# Designing a minibinder against a DUF1450 protein

The target is a DUF1450 domain-containing protein from Chloroflexota, and the sequence used here may be just one domain of it. The binding site centres on a short strand and the cysteine-containing loop that follows it, with other loops and helices around the edges.

Target sequence: MPKNSHKVKLALKYCGSCNPHVDLTRIARHLTKVAEARGDFQLVPLPEDGIDVVVILCGCPRACGNKAEVRARAGQSLLTAGESVNGRHVPEAHLPSTVEQELIKILDS

The starting design is an 84-residue minibinder: SNYMRLRVFVNSKKDMAELKKVLHKYDAHPDIDILIERKSKDTWEVDITLGLKDKKYKKDVKRFMKELEKARKKLGLRMIELPN

Predicted complex (target, then binder):
């Protein structure tokens, strides 16, 4: 029986120790709730092996954490930088749901 | 274990600003993850996850630990290890 075929490993990489424009903790808490509710993916610490998706959570538009070495932690990456998700403007209030929607698209592909 | 989790308690804006000088250098590191959560007007908790097994990053993690401990001691900050 495949032991790991049922759950995608998702890691969060935080990037916001200087001048954050948005509340990254709100996004992280939302994704934790989504993982608990869905059961088809799990949040793991960044140093974990076998990460399928890394969500790079940057508090400002400079996206300092969006480096090749960080993206290489996973098979796919998703960037939020300030009020944007993958380069598209998203108001702060909609960041948690928009990140969730982008993750679901990755999971369904 | 493949990683270590730490929490640093910060109780002033001055101390948070000083600690950020160390933390900022590692914002983009693939084996060091730092979450700063403001708990109140003047208090923060800084959660740090460090990779312990990847040889490629071992020197970086050790250097970060030394810099973090130096800053923590200088500022008199409490730090605990969290369970995995």
């Amino acid at each position: 029986m495949p032991k790991n075929s049922h759950k995608v490993k998702l890691a969060l990489k935080y990037c916001g120790s200087c001048n954050p424009h948005v509340d990254l903790t709100r996004i992280a808490r939302h994704l934790t709730k989504v993982a608990e509710a869905r059961g088809d993916f799990q949040l793991v610490p960044l140093p974990e092996d076998g990460i399928d998706v890394v969500v790079i959570l940057c508090g400002c538009p400079r996206a300092c954490g969006n480096k090749a070495e960080v993206r290489a932690r996973a098979g796919q990456s998703l960037l939020t930088a300030g009020e944007s998700v993958n380069g598209r403007h998203v108001p702060e209030a909609h960041l948690p749901s928009t990140v969730e929607q982008e993750l679901i698209k990755i999971l369904d592909s | 274990s493949n990683y270590m989790r730490l929490r640093v308690f910060v109780n002033s804006k001055k101390d948070m600003a000083e600690l950020k000088k160390v933390l900022h250098k590692y914002d983009a590191h693939p084996d060091i993850d730092i979450l700063i959560e403001r708990k109140s007007k003047d208090t923060w908790e800084v959660d740090i996850t460090l990779g312990l097994k990847d040889k490629k990053y071992k020197k970086d993690v050790k250097r970060f630990m030394k810099e973090l401990e130096k800053a923590r001691k200088k500022l008199g900050l409490r730090m605990i290890e969290l369970p995995n």

Every structure and outcome here is computed, and none has been checked by experiment. Each trial mutates the current lead and is compared with it, beginning with the starting design.

## Binder strands 1 and 2

Trial 1, Y3->F/D33->Y, is predicted to weaken binding sharply. In the current lead, Y3 on strand 1 rests against the target's P45 and P47. D33 on strand 2 lies against target K13, Y14 and L46 and hydrogen bonds to the Y14 backbone. The mutant cannot be placed reliably on the target, so there are no new contacts to read. F3 only removes a hydroxyl, while Y33 swaps a small acid for a large ring. That makes position 33 the likelier culprit, though the pair cannot prove it.

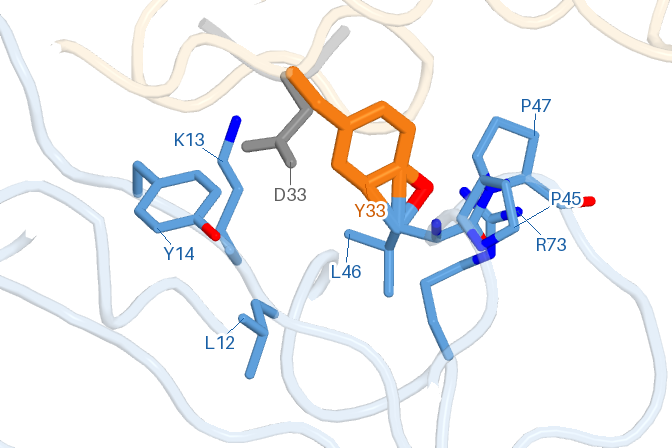
D33->Y near target K13, Y14 and L46, with the old side chain gray, the new one orange and target residues blue. In every panel, a dashed line is a polar contact in that particular model; the text goes by what most predictions agree on, which may be fewer bonds.

With Y3->L/D33->P in trial 2, the design scores far below the current lead. Again the prediction settles on no dependable binding mode. Proline has no backbone NH and fits poorly in most strand positions, so it may distort the stretch that meets target Y14. Leucine also gives up the flat ring that faces the target's prolines.

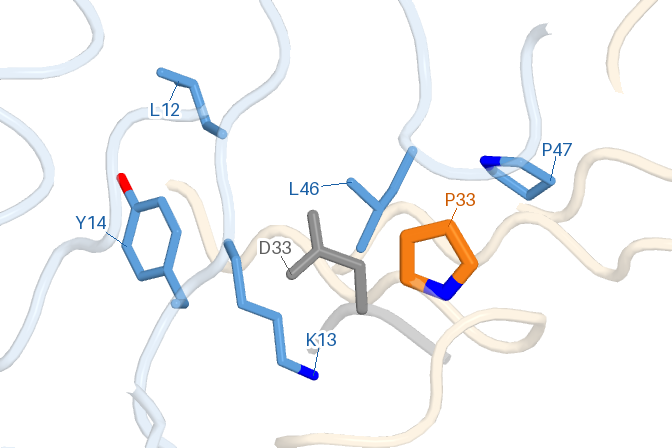
D33->P with target L12, K13, Y14 and L46.

## Around the target's Y14 to C18 segment

Trial 3 makes K20->R/L35->H, and the modelled interaction stays about the same. K20, on binder helix 1, touches target S17 and hydrogen bonds to its backbone, whereas R20 only grazes S17 and C18. On strand 2, H35 keeps the leucine's contact with target Y14 and adds a hydrogen bond to T25. Binder K53 also gains a salt bridge to target D49. Gains and losses may simply cancel, and neither mutation is kept.

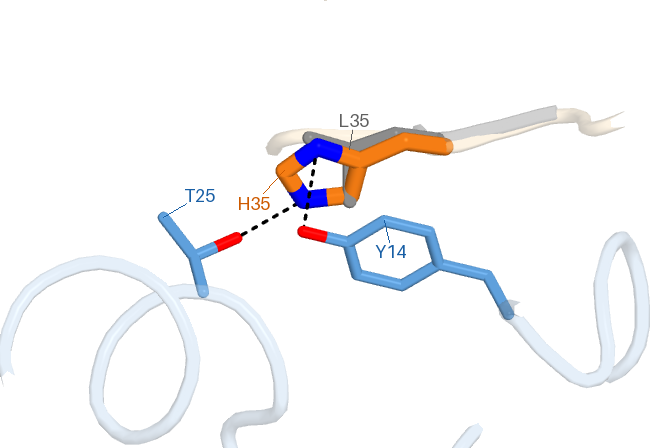
L35->H beside target Y14 and T25.

In trial 4, D27->S/I36->M weakens the modelled interaction. D27, in the binder loop after helix 1, hydrogen bonds to target S17. The shorter serine loses that bond and keeps only the backbone link to target K13. On strand 2, I36 sits against S17, which the more flexible methionine hardly reaches. Binder K20 also loses its packing with S17, so a looser hold on this target loop is a reasonable explanation. A new salt bridge from binder D31 to target R73 does not make up the difference.

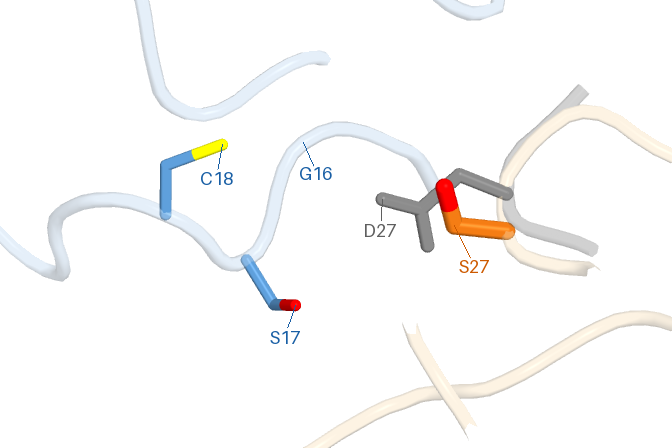
D27->S next to target G16, S17 and C18.

Next is P30->Q/L35->V, trial 5, which scores far below the current lead. Binder P30 normally leans on E69 and R73 in a target helix, and L35 meets target Y14. The mutant yields no trustworthy complex. Proline restricts the backbone, so replacing it may let the binder loop lose its shape, but the valine cannot be ruled out.

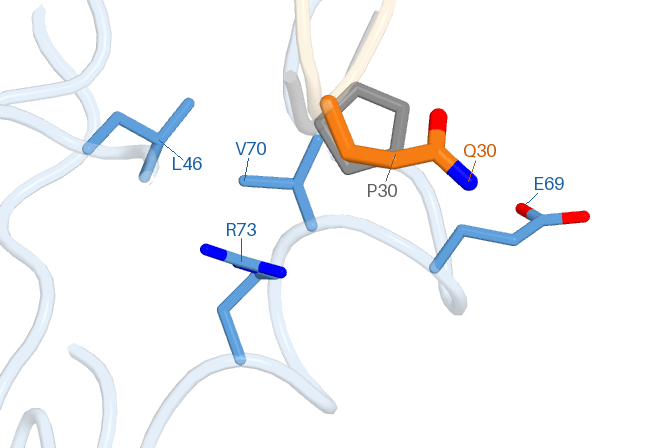
P30->Q with target E69, V70 and R73.

K20->R/H29->L, in trial 6, is predicted to weaken binding. This time R20 hydrogen bonds to the backbone of target G16, S17 and C18, where the lysine reached only S17. In the binder loop, L29 keeps the backbone bond that H29 makes to target K13. Binder D33 loses touch with target L46, but otherwise the contacts look richer and do not explain the drop. Extra hydrogen bonds alone do not guarantee a better design.

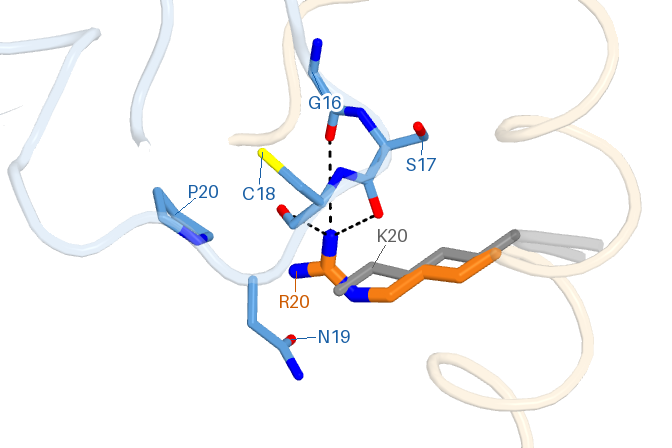
K20->R beside the target loop containing G16, S17 and C18.

Trial 7 brings D27->E/L35->A, and the modelled interaction gets stronger. E27 gives up the aspartate's backbone bond to target K13, but lies against G16 and C18 and hydrogen bonds to the backbone of S17 and C18. Glutamate is a methylene longer, which plausibly brings its carboxylate within reach of the loop's backbone NH groups. A35 still touches target Y14, so that contact does not need a large side chain.

Binder K20 shifts from S17 to C18, and the D31 salt bridge to target R73 appears, as it did in the weaker designs of trials 4 and 6. The contacts point to E27, though neither mutation is tested alone. Both are carried forward in the new current lead.

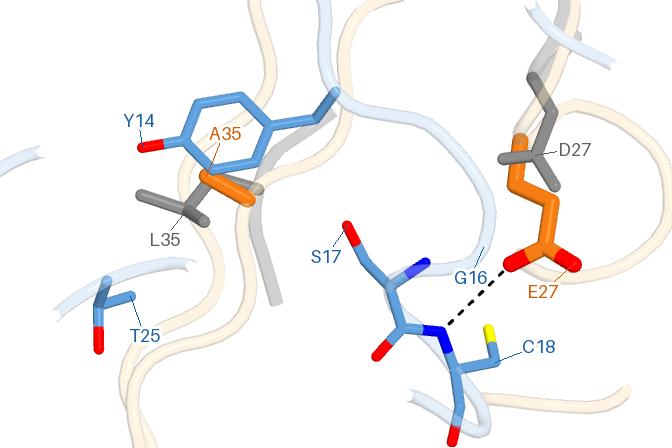
D27->E and L35->A with target Y14, G16, S17, C18 and T25.

## The target's P45, P47 and R29

For trial 8 the mutations are D47->N/T49->V, and predicted binding is essentially unchanged. Both sit on binder strand 3. Position 47 has no lasting contact with the target as either residue. V49 meets target P47 just as T49 does, and since the two side chains have nearly the same shape, the hydroxyl seems dispensable. The current lead stays as it is.

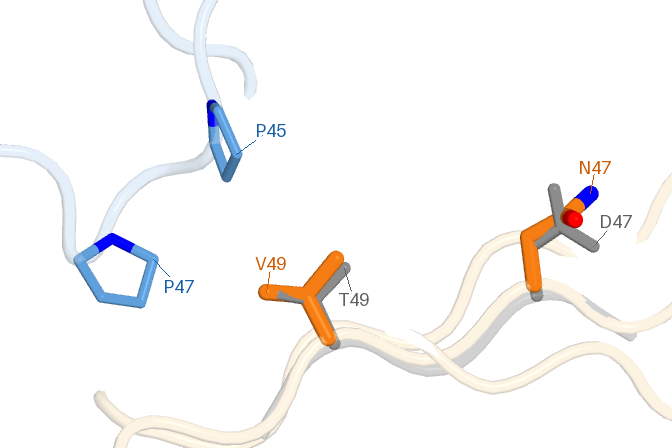
T49->V and D47->N near target P45 and P47.

Y3->L/I36->H, trial 9, makes the modelled interaction much weaker. L3 still reaches target P47 but loses P45, both of which the tyrosine ring covers. I36 lies against target S17 and C18, while H36 leaves them and only brushes T25. Binder K20 and E27 also lose their hydrogen bonds to the C18 backbone. Two separate patches deteriorate together, so either mutation could be responsible.

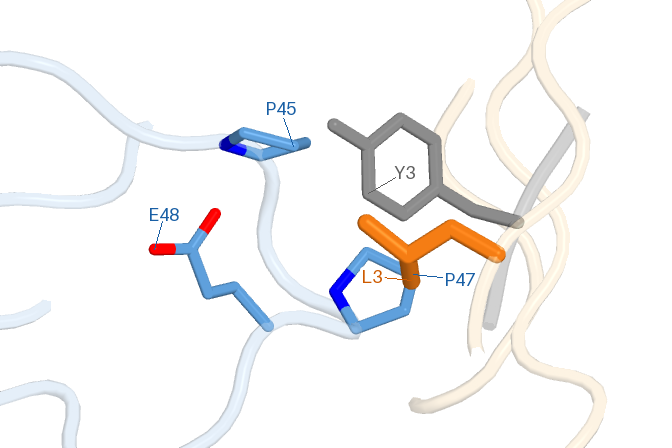
Y3->L facing target P45, P47 and E48.

Trial 10 tests E37->Y/K56->M and scores far below the current lead, with no reliable placement on the target. E37 on binder strand 2 normally touches target T25 and forms a salt bridge with R29, which a neutral tyrosine cannot do. K56 on binder helix 2 only skims target E69. Losing the salt bridge is a tempting explanation, but removing a positive charge near E69 could matter too.

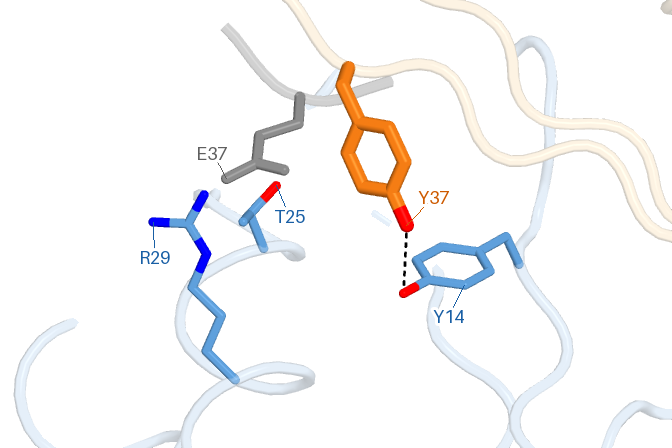
E37->Y with target Y14, T25 and R29.

## Strand 2 and the binder loop along target K13

In trial 11, D33->N/K55->P is predicted to strengthen binding. D33 in the current lead forms a salt bridge with target K13 and hydrogen bonds to the Y14 backbone. N33 gives up the salt bridge but stays against K13 and bonds to the backbone of both L12 and Y14. An amide can donate as well as accept hydrogen bonds, which suits the exposed edge of a strand. Binder E27 also regains its backbone bond to K13.

Position 55, on binder helix 2, has no persistent target contact before or after, though proline could act through the binder's own shape. Both mutations join the current lead.

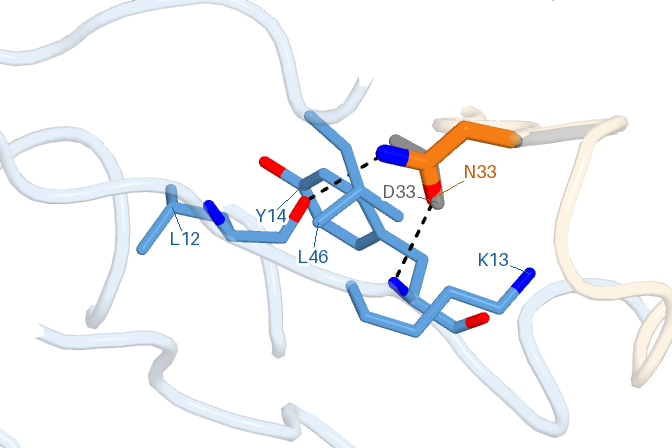
D33->N alongside target L12, K13, Y14 and L46.

With N33->E/I36->F in trial 12, the modelled interaction gets far weaker. E33 restores the salt bridge to target K13 and keeps the bond to the Y14 backbone, but loses the one to L12. F36 touches target S17 without the isoleucine's contact to C18, and binder E27 comes away from G16 and C18. The larger ring may be disturbing the fit around that loop. Either way, the charge pair does not rescue the design.

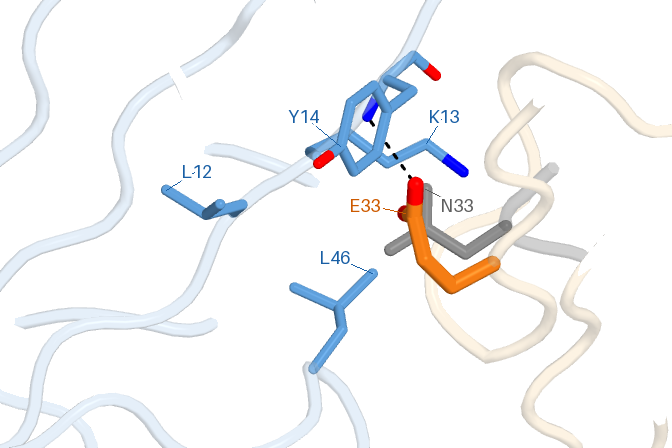
N33->E with target L12, K13, Y14 and L46.

Trial 13, E27->L/T49->L, is predicted to weaken binding substantially. L27 touches target C15 and G16 and keeps the backbone link to K13, but a hydrocarbon side chain cannot replace the glutamate's bonds to S17 and C18. Binder K20 loses its bond to C18, while I34 and I36 lose their bond and contact, respectively, with S17. L49 adds target P45 to the threonine's P47 contact, so the damage more likely comes from position 27.

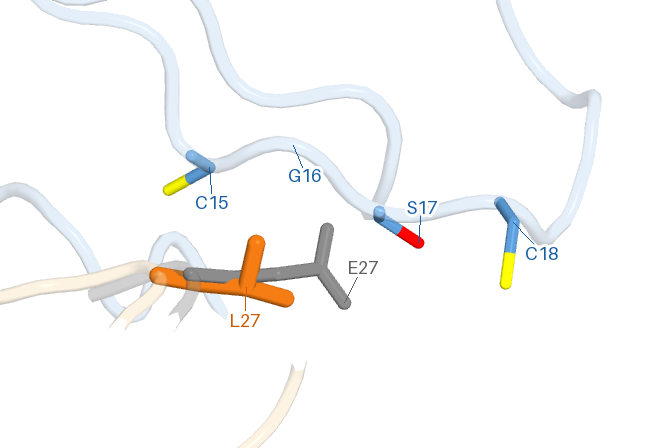
E27->L beside target C15, G16, S17 and C18.

The mutations in trial 14 are Y3->I/N33->T, and the result scores far below the current lead. I3 still touches both target prolines, P45 and P47. T33 merely rests against target Y14, without the asparagine's bonds to the L12 and Y14 backbone or its contact with K13. The shorter, branched threonine probably cannot reach the same partners, although isoleucine may also cover the prolines less well than a ring.

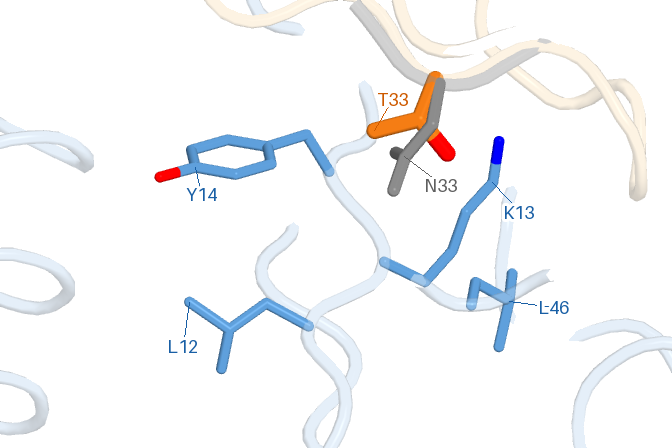
N33->T near target L12, K13, Y14 and L46.

I32->Y/K56->M, trial 15, weakens the modelled interaction greatly. On binder strand 2, Y32 keeps the isoleucine's backbone bond to target K13. M56 loses the lysine's faint contact with target E69, and binder P30 leaves target V70, while N33 gains contacts with Y14 and L46. These small shifts do not account for so large a drop. K56->M is shared with trial 10, which makes it suspect, but it is never tested alone.

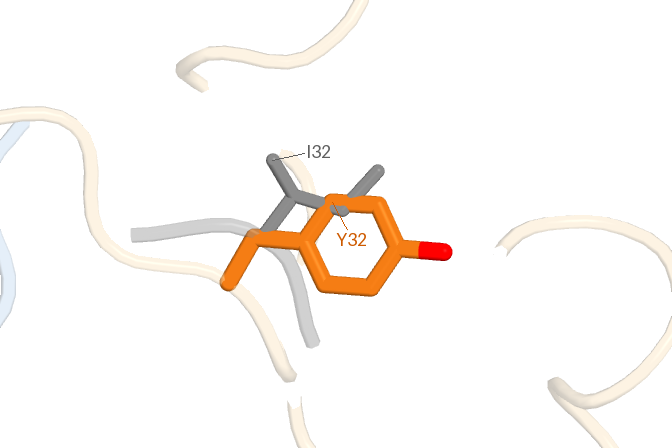
I32->Y, with no target residue close enough to be drawn.

Trial 16 combines E27->R/P30->Q and is predicted to weaken binding markedly. R27 keeps the backbone link to target K13 but touches C64 instead of G16, S17 and C18. Arginine donates hydrogen bonds, so it is a poor substitute for a carboxylate facing backbone NH groups. As in trial 13, binder K20, I34 and I36 lose interactions with that loop. Q30 touches target E69 but loses the proline's contact with V70 and its backbone bond to R73.

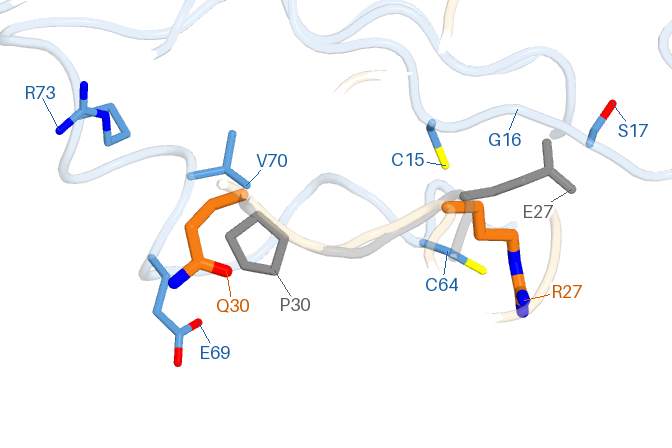
E27->R and P30->Q with target G16, S17, C64, E69, V70 and R73.

## What this target wants from a binder

The best design comes from trial 11 and carries D27->E/D33->N/L35->A/K55->P. It scores far above the starting design, and its interface is predicted with confidence.

Final sequence: SNYMRLRVFVNSKKDMAELKKVLHKYEAHPDINIAIERKSKDTWEVDITLGLKDPKYKKDVKRFMKELEKARKKLGLRMIELPN

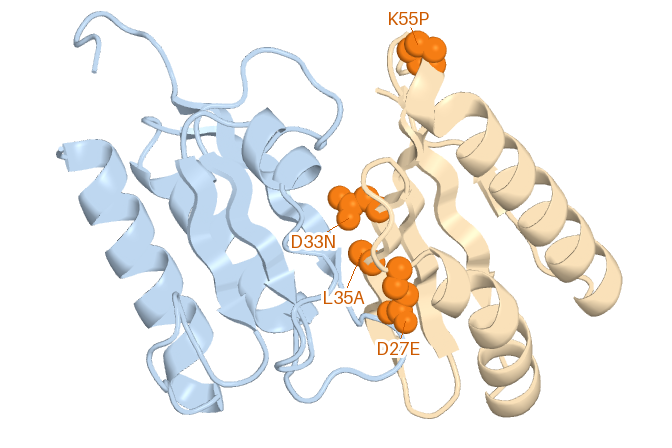
The final complex, with the target pale blue, the binder pale orange and side chains that differ from the start as orange spheres.

The predictions favor a binder that satisfies the target's exposed backbone from L12 to C18. At binder position 27 that means glutamate, bonding to S17 and C18, and at 33 it means asparagine, bonding to L12 and Y14. Binder K20 and I36 support the hold on the target loop, while the main chain at 27, 29, 32 and 34 bonds to target K13 or S17.

Around that core, the favored design has binder Y3 over target P45 and P47, P30 against V70, and the acids D31 and E37 paired with target R73 and R29. Alanine suffices at binder position 35, and either threonine or valine fits at 49.

The predictions argue against serine, leucine or arginine at 27, and against tyrosine, proline, glutamate or threonine at 33. Designs that replace Y3, P30, I32, I36, E37 or K56 also score lower. Because every trial changes a pair of residues, these preferences are inferences, best supported at 27 and 33, where the outcomes and the hydrogen bonds to the target's backbone tell the same story.